# Side-chain edits in a minibinder against a Stage 0 sporulation protein A homolog

The target was the Stage 0 sporulation protein A homolog from unclassified Clostridia.

Target sequence: MEPRNVRVLVVDDQGGIRQLLQEILRSEDYDVKLASNGYEALGVIEGFNPHIIVIDMKMPGMNGLEVIREIKSRDIGHGVFIMMTAYGELEIVNEAASLGVKYYINKPFDIGDLLNLIKKIHSPDGSEKLNIS

Starting binder sequence: MERREREKLREEMKNVLEILKRLARRPHSKRFYRALKKIFKLLIARFEKAAKHVDEEVAEEIEKFIEELRELEEMFDEKMREAQ

Predicted starting complex, target first:
Amino acid sequence: MEPRNVRVLVVDDQGGIRQLLQEILRSEDYDVKLASNGYEALGVIEGFNPHIIVIDMKMPGMNGLEVIREIKSRDIGHGVFIMMTAYGELEIVNEAASLGVKYYINKPFDIGDLLNLIKKIHSPDGSEKLNIS
Amino acid sequence: MERREREKLREEMKNVLEILKRLARRPHSKRFYRALKKIFKLLIARFEKAAKHVDEEVAEEIEKFIEELRELEEMFDEKMREAQ
Repeated sequence: MEPRNVRVLVVDDQGGIRQLLQEILRSEDYDVKLASNGYEALGVIEGFNPHIIVIDMKMPGMNGLEVIREIKSRDIGHGVFIMMTAYGELEIVNEAASLGVKYYINKPFDIGDLLNLIKKIHSPDGSEKLNIS
Repeated sequence: MERREREKLREEMKNVLEILKRLARRPHSKRFYRALKKIFKLLIARFEKAAKHVDEEVAEEIEKFIEELRELEEMFDEKMREAQ
């Protein structure tokens, strides 16, 4: 799938981080929308139907895990989650995994690592082509 | 400004600088550096606006952060010229 057809939602309560990620992802031709909290994210998901949801775990009010649960409960989206976590949040990661979340990135993160993960998700079998033992 | 809000703003500024400093450790395409120029303009404008709505102590912290952003911007401008 070409990047211009890939819809990415970024959910983070820090405005500077949202702006930074938006411009970087747009420079890679992704269609990007933002949400500053969990409640806003749920509304955007219904209207935007993102393919990929990059979501911060810790946010005031409705946190990242609660957003994921609400999406599943309401059956309002089929996007793939990339969860942004801090080091040492094993309990939260285990809960997210039980909800089917497969992709994680630790803060602080390298933007290149995030971009590679997004490419892996929308470019099936890309990672298998580098299997050199 | 409440102590919790102050600490959150400091964390945001720290996180922004850390991400940008990590980007400086790798070469990138000219297109990517052009996106970074836009990012620096947007971030500086955002935090200049924020500085107008806080007390003098917090405003000085924001101005120091903006100074660091301008220093990084200059460094990335040099890297962009080298990227050809």

All structures and binding effects described here were inferred by computation, and none was measured.

1. The first trial made the edit R46Y in the binder's second helix. R46 had rested against the target's G15, close to the like charge of the target's R18. Predicted binding was reduced, and the starting sequence remained the working design. The tyrosine lay against both G15 and G16 of the target and removed the pairing of positive charges. These apparent gains do not explain the result, although a rigid ring may have suited this glycine surface less well than a flexible chain.

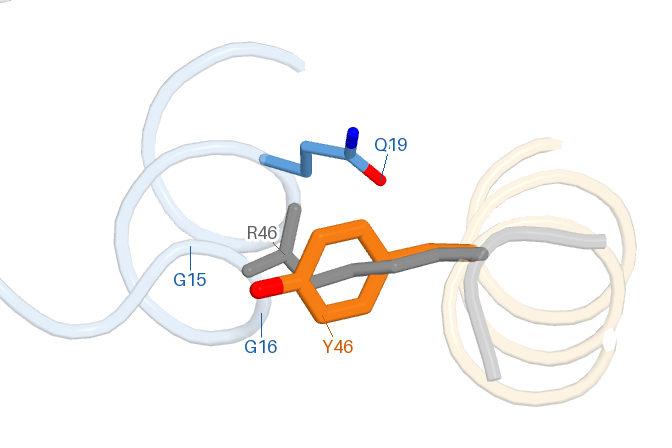
Close-up of R46Y with the target's G15, G16 and Q19, showing the old side chain in gray, the new one in orange and target residues in blue. In every panel, a dashed line is a polar contact in that particular model; a bond that most other predictions lack is treated as absent in the text.

2. The edit E12Q replaced a glutamate in the binder's first helix, which had lain against the target's Q14 and hydrogen-bonded to the backbone of its G15 and G16. The variant ranked far worse and was discarded. Glutamine kept the same contacts, which points to charge as the likely difference. The two glycines begin a target helix, where exposed backbone NH groups and the positive end of the helix dipole generally favor a carboxylate over a neutral amide.

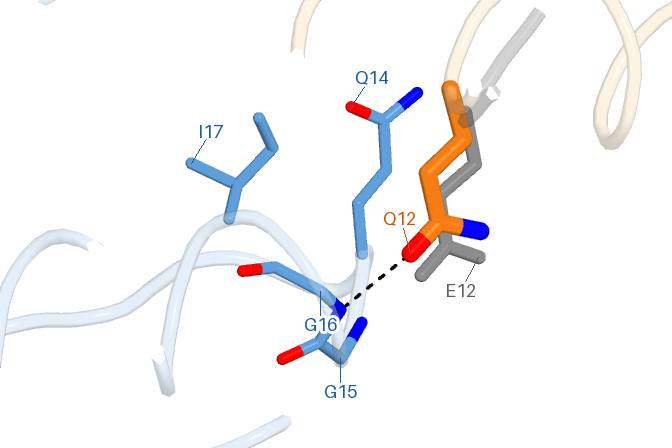
Close-up of E12Q with the target's Q14, G15, G16 and I17.

3. In the second helix, the binder's K38 had lain along the target's E23 and formed a salt bridge with it. The edit K38Q was expected to reduce affinity substantially, so lysine stayed. Glutamine only grazed E23. Being shorter and uncharged, it probably gave up both the electrostatic attraction and the packing supplied by the lysine's methylene groups.

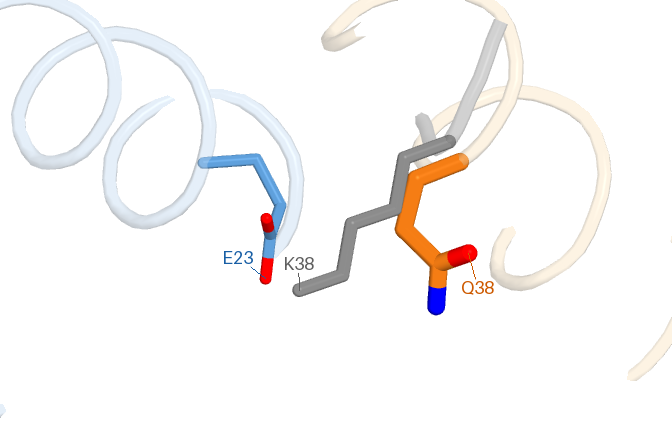
Close-up of K38Q with the target's E23.

4. The edit R26E reversed a charge in the loop between the binder's helices, where the arginine had formed a salt bridge with the target's D110. Predicted binding was essentially unchanged, and the edit was not adopted. The glutamate lost the bridge and made only marginal contact with the target's G112. The original pair evidently contributed little, perhaps because a flexible loop residue can be solvated about as well by water as by a partner.

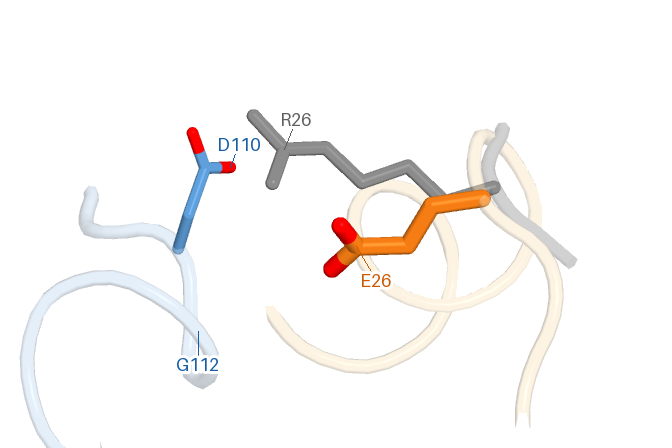
Close-up of R26E with the target's D110 and G112.

5. N15, in the binder's first helix, had hydrogen-bonded to the target's Q14. With the edit N15D, the design ranked about the same, and asparagine was retained. Aspartate, which has nearly the same shape, also bonded to Q14. The added negative charge seemed to bring neither benefit nor cost at this position.

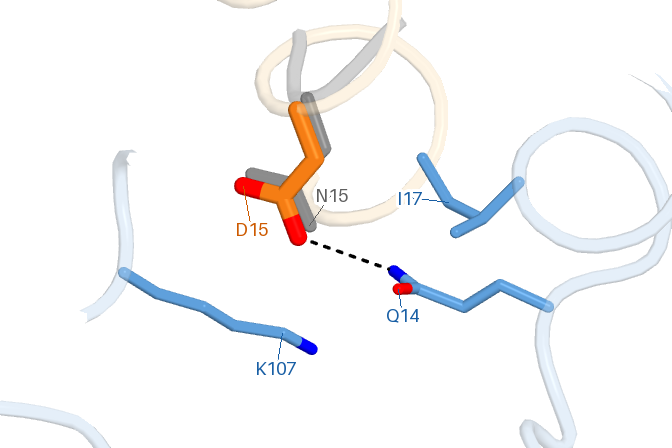
Close-up of N15D with the target's Q14, I17 and K107.

6. The edit K8R exchanged one basic residue for another early in the binder's first helix, where the lysine had formed a salt bridge with the target's D13. Predicted binding improved, and this variant became the working design. Arginine bridged to both D13 and D56 of the target, lay against Q14, and made hydrogen bonds involving the backbone with Q14 and K58. The binder's V16 also gained contact with the target's I17. The broad guanidinium group can donate hydrogen bonds in several directions, which probably let it engage the acidic cluster more fully and outweighed its proximity to the positive charge of K58.

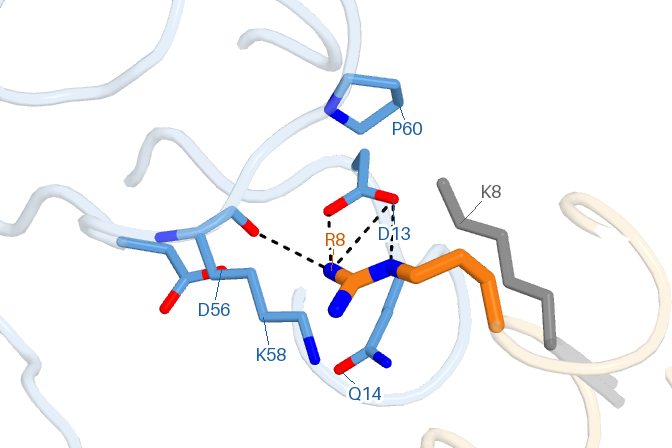
Close-up of K8R with the target's D13, Q14, D56, K58 and P60.

7. In the binder's second helix, I39 had nestled against the target's L20, E23 and I24. The edit I39R ranked far worse than the working design and was dropped. Arginine formed a salt bridge with E23, hydrogen-bonded to the backbone of the target's Q19 and lay against Q19, L20 and E23, but it did not reach I24. The binder's L42 also lost contact with E23, while its R46 was no longer close to the target's R18. The new polar bonds apparently could not compensate for removing a branched hydrocarbon from a largely hydrophobic site and disturbing the neighboring packing.

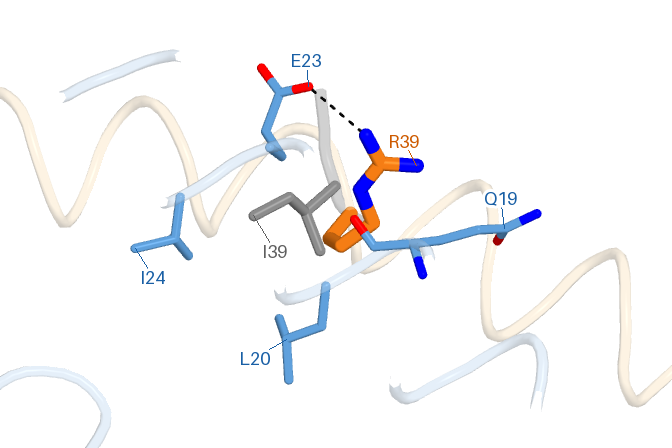
Close-up of I39R with the target's Q19, L20, E23 and I24.

8. The edit R31H altered the start of the binder's second helix. R31 had hydrogen-bonded to the backbone of the target's S27 and formed a salt bridge with its D29. No appreciable change in affinity was predicted, and the working design kept its arginine. Histidine preserved the bond to S27 but lost the bridge. As with the binder's R26, this suggested that a charge pair near the loop end of the binder was dispensable.

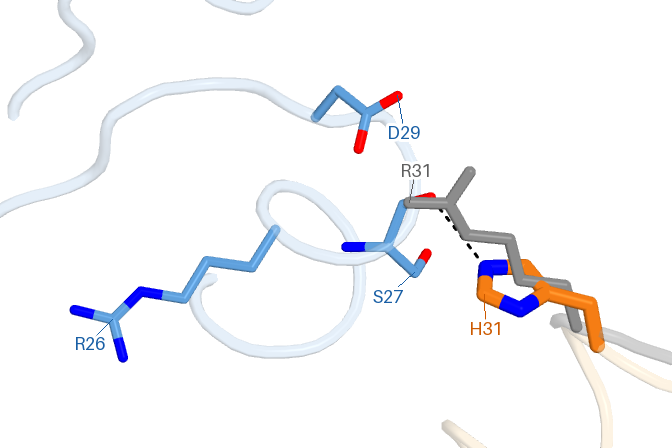
Close-up of R31H with the target's R26, S27 and D29.

9. The edit N15F put an aromatic ring in the binder's first helix. In the working design, now carrying R8, the asparagine only brushed the target's Q14, I17 and K107. The variant ranked about level with that design and was not carried forward. Phenylalanine settled against the target's I17, K107, P108 and F109, and the binder's E12 and R31 gained packing against the target's I17 and S27, respectively. However, the binder's V16 lost contact with the target's G16 and I17, and the binder's L20 parted from the target's L20. The ring may therefore have gained surface at the expense of the fit further along the helix.

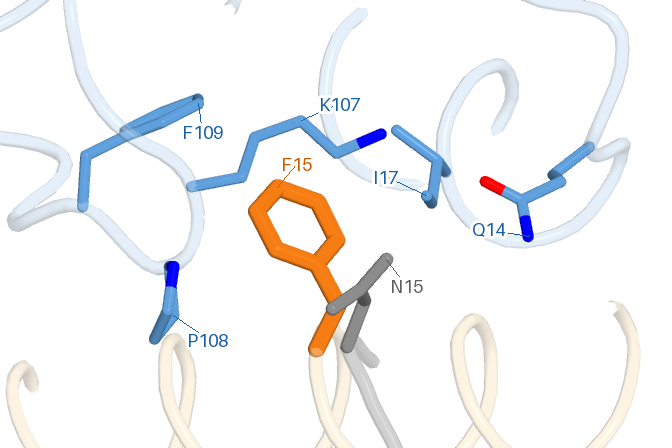
Close-up of N15F with the target's Q14, I17, K107, P108 and F109.

10. The edit E12Q was next made in the design containing R8. Here too, the binder's glutamate had lain against the target's Q14 and bonded to the backbone of G15 and G16. Predicted binding was reduced, and E12 was kept. Glutamine again preserved these contacts. Elsewhere, the binder's R46 gained a hydrogen bond to the target's Q19, and its V16 lost contact with G16. A penalty in both backgrounds supported the inference that the start of this target helix preferred a charged acceptor.

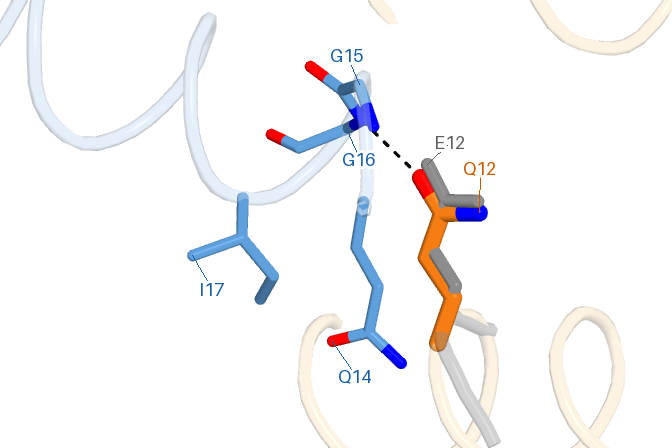
Close-up of E12Q in the design containing R8, with the target's Q14, G15, G16 and I17.

11. The edit E12V placed a small, branched hydrocarbon at the same binder position, in place of the glutamate that met the target's Q14 and the backbone of G15 and G16. This was expected to reduce affinity sharply, and the edit was rejected. The variant could not be placed reliably on the target, so no new contacts could be assigned. Valine offers neither a charge nor a hydrogen-bond acceptor, and its effect was consistent with E12 helping to fix the binder's position.

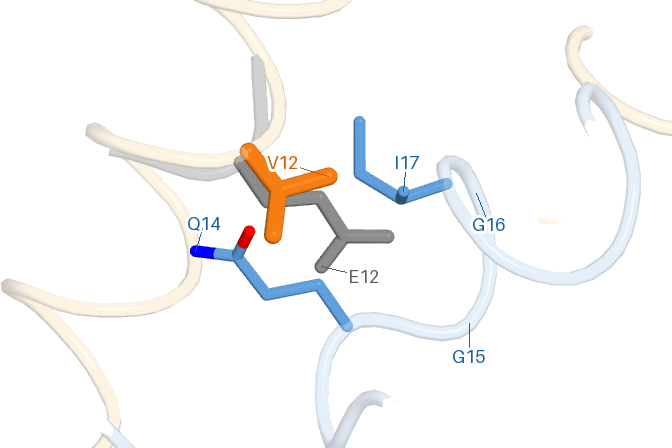
Close-up of E12V, laid onto the working design's pose, with the target's Q14, G15, G16 and I17.

12. I19, in the binder's first helix, had sat against the target's L20, F109 and I111. The edit I19Q ranked worse, leaving the working design as it was. Glutamine still met L20 and F109 and added a hydrogen bond to the F109 backbone, but contact with I111 disappeared. The binder's N15 gained contact with the target's I17, while the two L20 residues, one on each chain, separated. An amide was probably a poor substitute for isoleucine among these nonpolar side chains, even with a hydrogen-bond partner available.

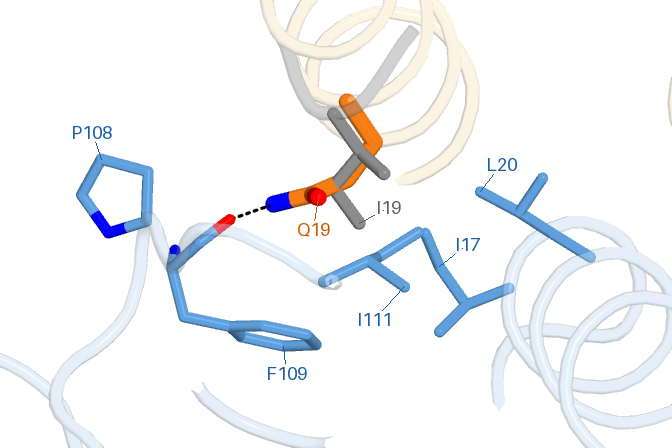
Close-up of I19Q with the target's I17, L20, P108, F109 and I111.

13. The edit L23Y enlarged a residue near the end of the binder's first helix, where leucine had touched the target's I111. Predicted binding stayed about the same, and leucine was retained. Tyrosine reached both I111 and I24 of the target, but the binder's F32 lost its own contact with I24. One aromatic ring seemed simply to have taken over from another, with little net gain.

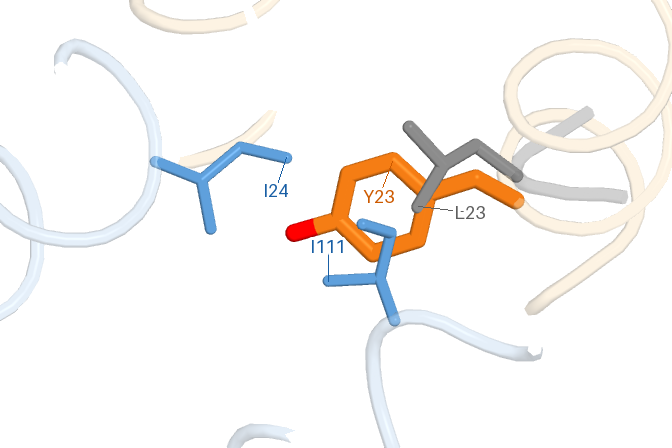
Close-up of L23Y with the target's I24 and I111.

14. The edit K38H replaced the lysine in the binder's second helix that lay along the target's E23 and paired with its charge. The variant ranked worse and was set aside. Histidine made only slight contact with E23, much as glutamine had. It is shorter than lysine and mostly uncharged at neutral pH, so both substitutions pointed to a preference for a long, positively charged side chain.

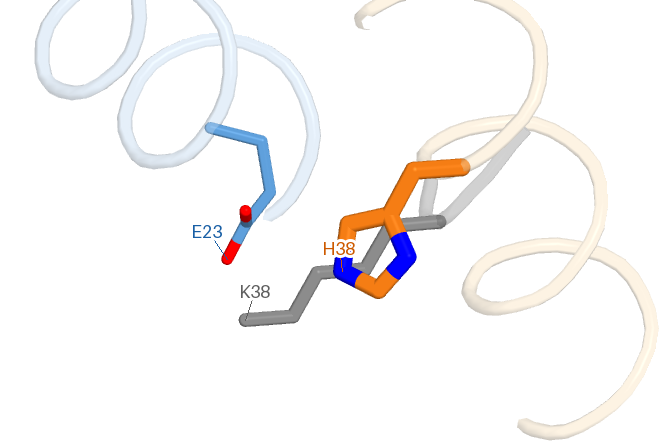
Close-up of K38H with the target's E23.

15. In the binder's first helix, E18 had rested against the target's P108. The edit E18R was expected to reduce affinity, and it was not kept. Arginine also rested against P108, so the contacts did not account for the difference. One possibility is that the charge reversal was unfavorable near the binder's own R22 or the target's K107.

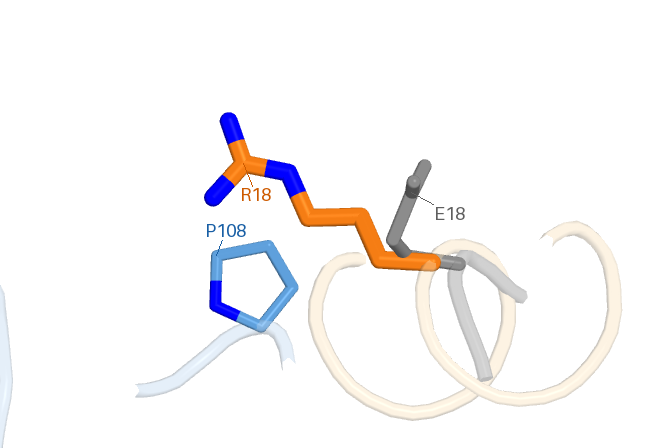
Close-up of E18R with the target's P108.

16. The edit V16L lengthened a hydrophobic side chain in the binder's first helix, where valine had touched the target's G16 and I17. Predicted binding improved, and the variant became the working design. Leucine kept both contacts and extended to the target's L20. Its extra reach probably filled space beside the glycine and joined the hydrophobic cluster around L20. Leucine is also generally more favorable than valine within a helix, which may have contributed.

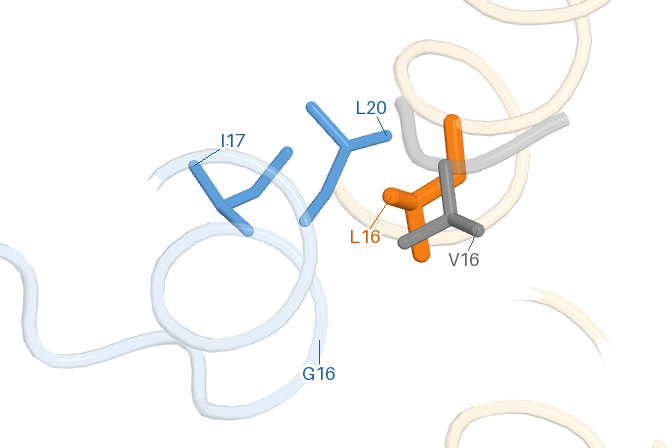
Close-up of V16L with the target's G16, I17 and L20.

The best design overall carried K8R and V16L. It ranked far better than the starting design, and its interface was predicted with confidence. In this model, the binder's unedited E11 also formed a salt bridge with the target's K58, and its R22 hydrogen-bonded to the backbone of the target's P108. E12 kept its bond to the target's G16 backbone, though not the one to G15.

Final binder sequence: MERRERERLREEMKNLLEILKRLARRPHSKRFYRALKKIFKLLIARFEKAAKHVDEEVAEEIEKFIEELRELEEMFDEKMREAQ

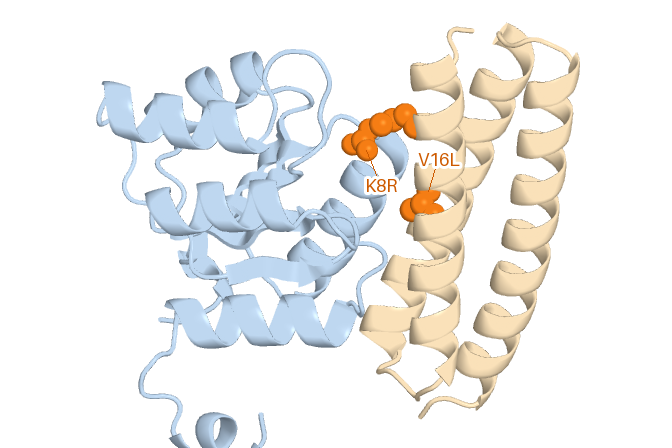
The whole final complex, with the target in pale blue, the binder in pale orange and the side chains that differ from the start as orange spheres.

Taken together, the predictions favored a hydrophobic center flanked by well-placed charges. The center covered the target's G16, I17, L20, I24, F109 and I111, and was best served by leucine at binder position 16 and isoleucine at positions 19 and 39. Around it, the models favored arginine at position 8 for the target's D13 and D56, glutamate at position 12 for the backbone at the start of the glycine-led helix, and lysine at position 38 for the target's E23. Binder positions 15, 23, 26 and 31 tolerated the substitutions tried, without predicted gain.

The predictions argued against removing the charge at binder positions 12 or 38, and against polar side chains at 19 or 39, even when these made new hydrogen bonds or a salt bridge. Arginine at 18 and tyrosine at 46 were also disfavored, for less clear reasons. Added bulk was favored where it extended the existing hydrophobic packing, and brought no predicted benefit where it displaced a neighbor's contacts.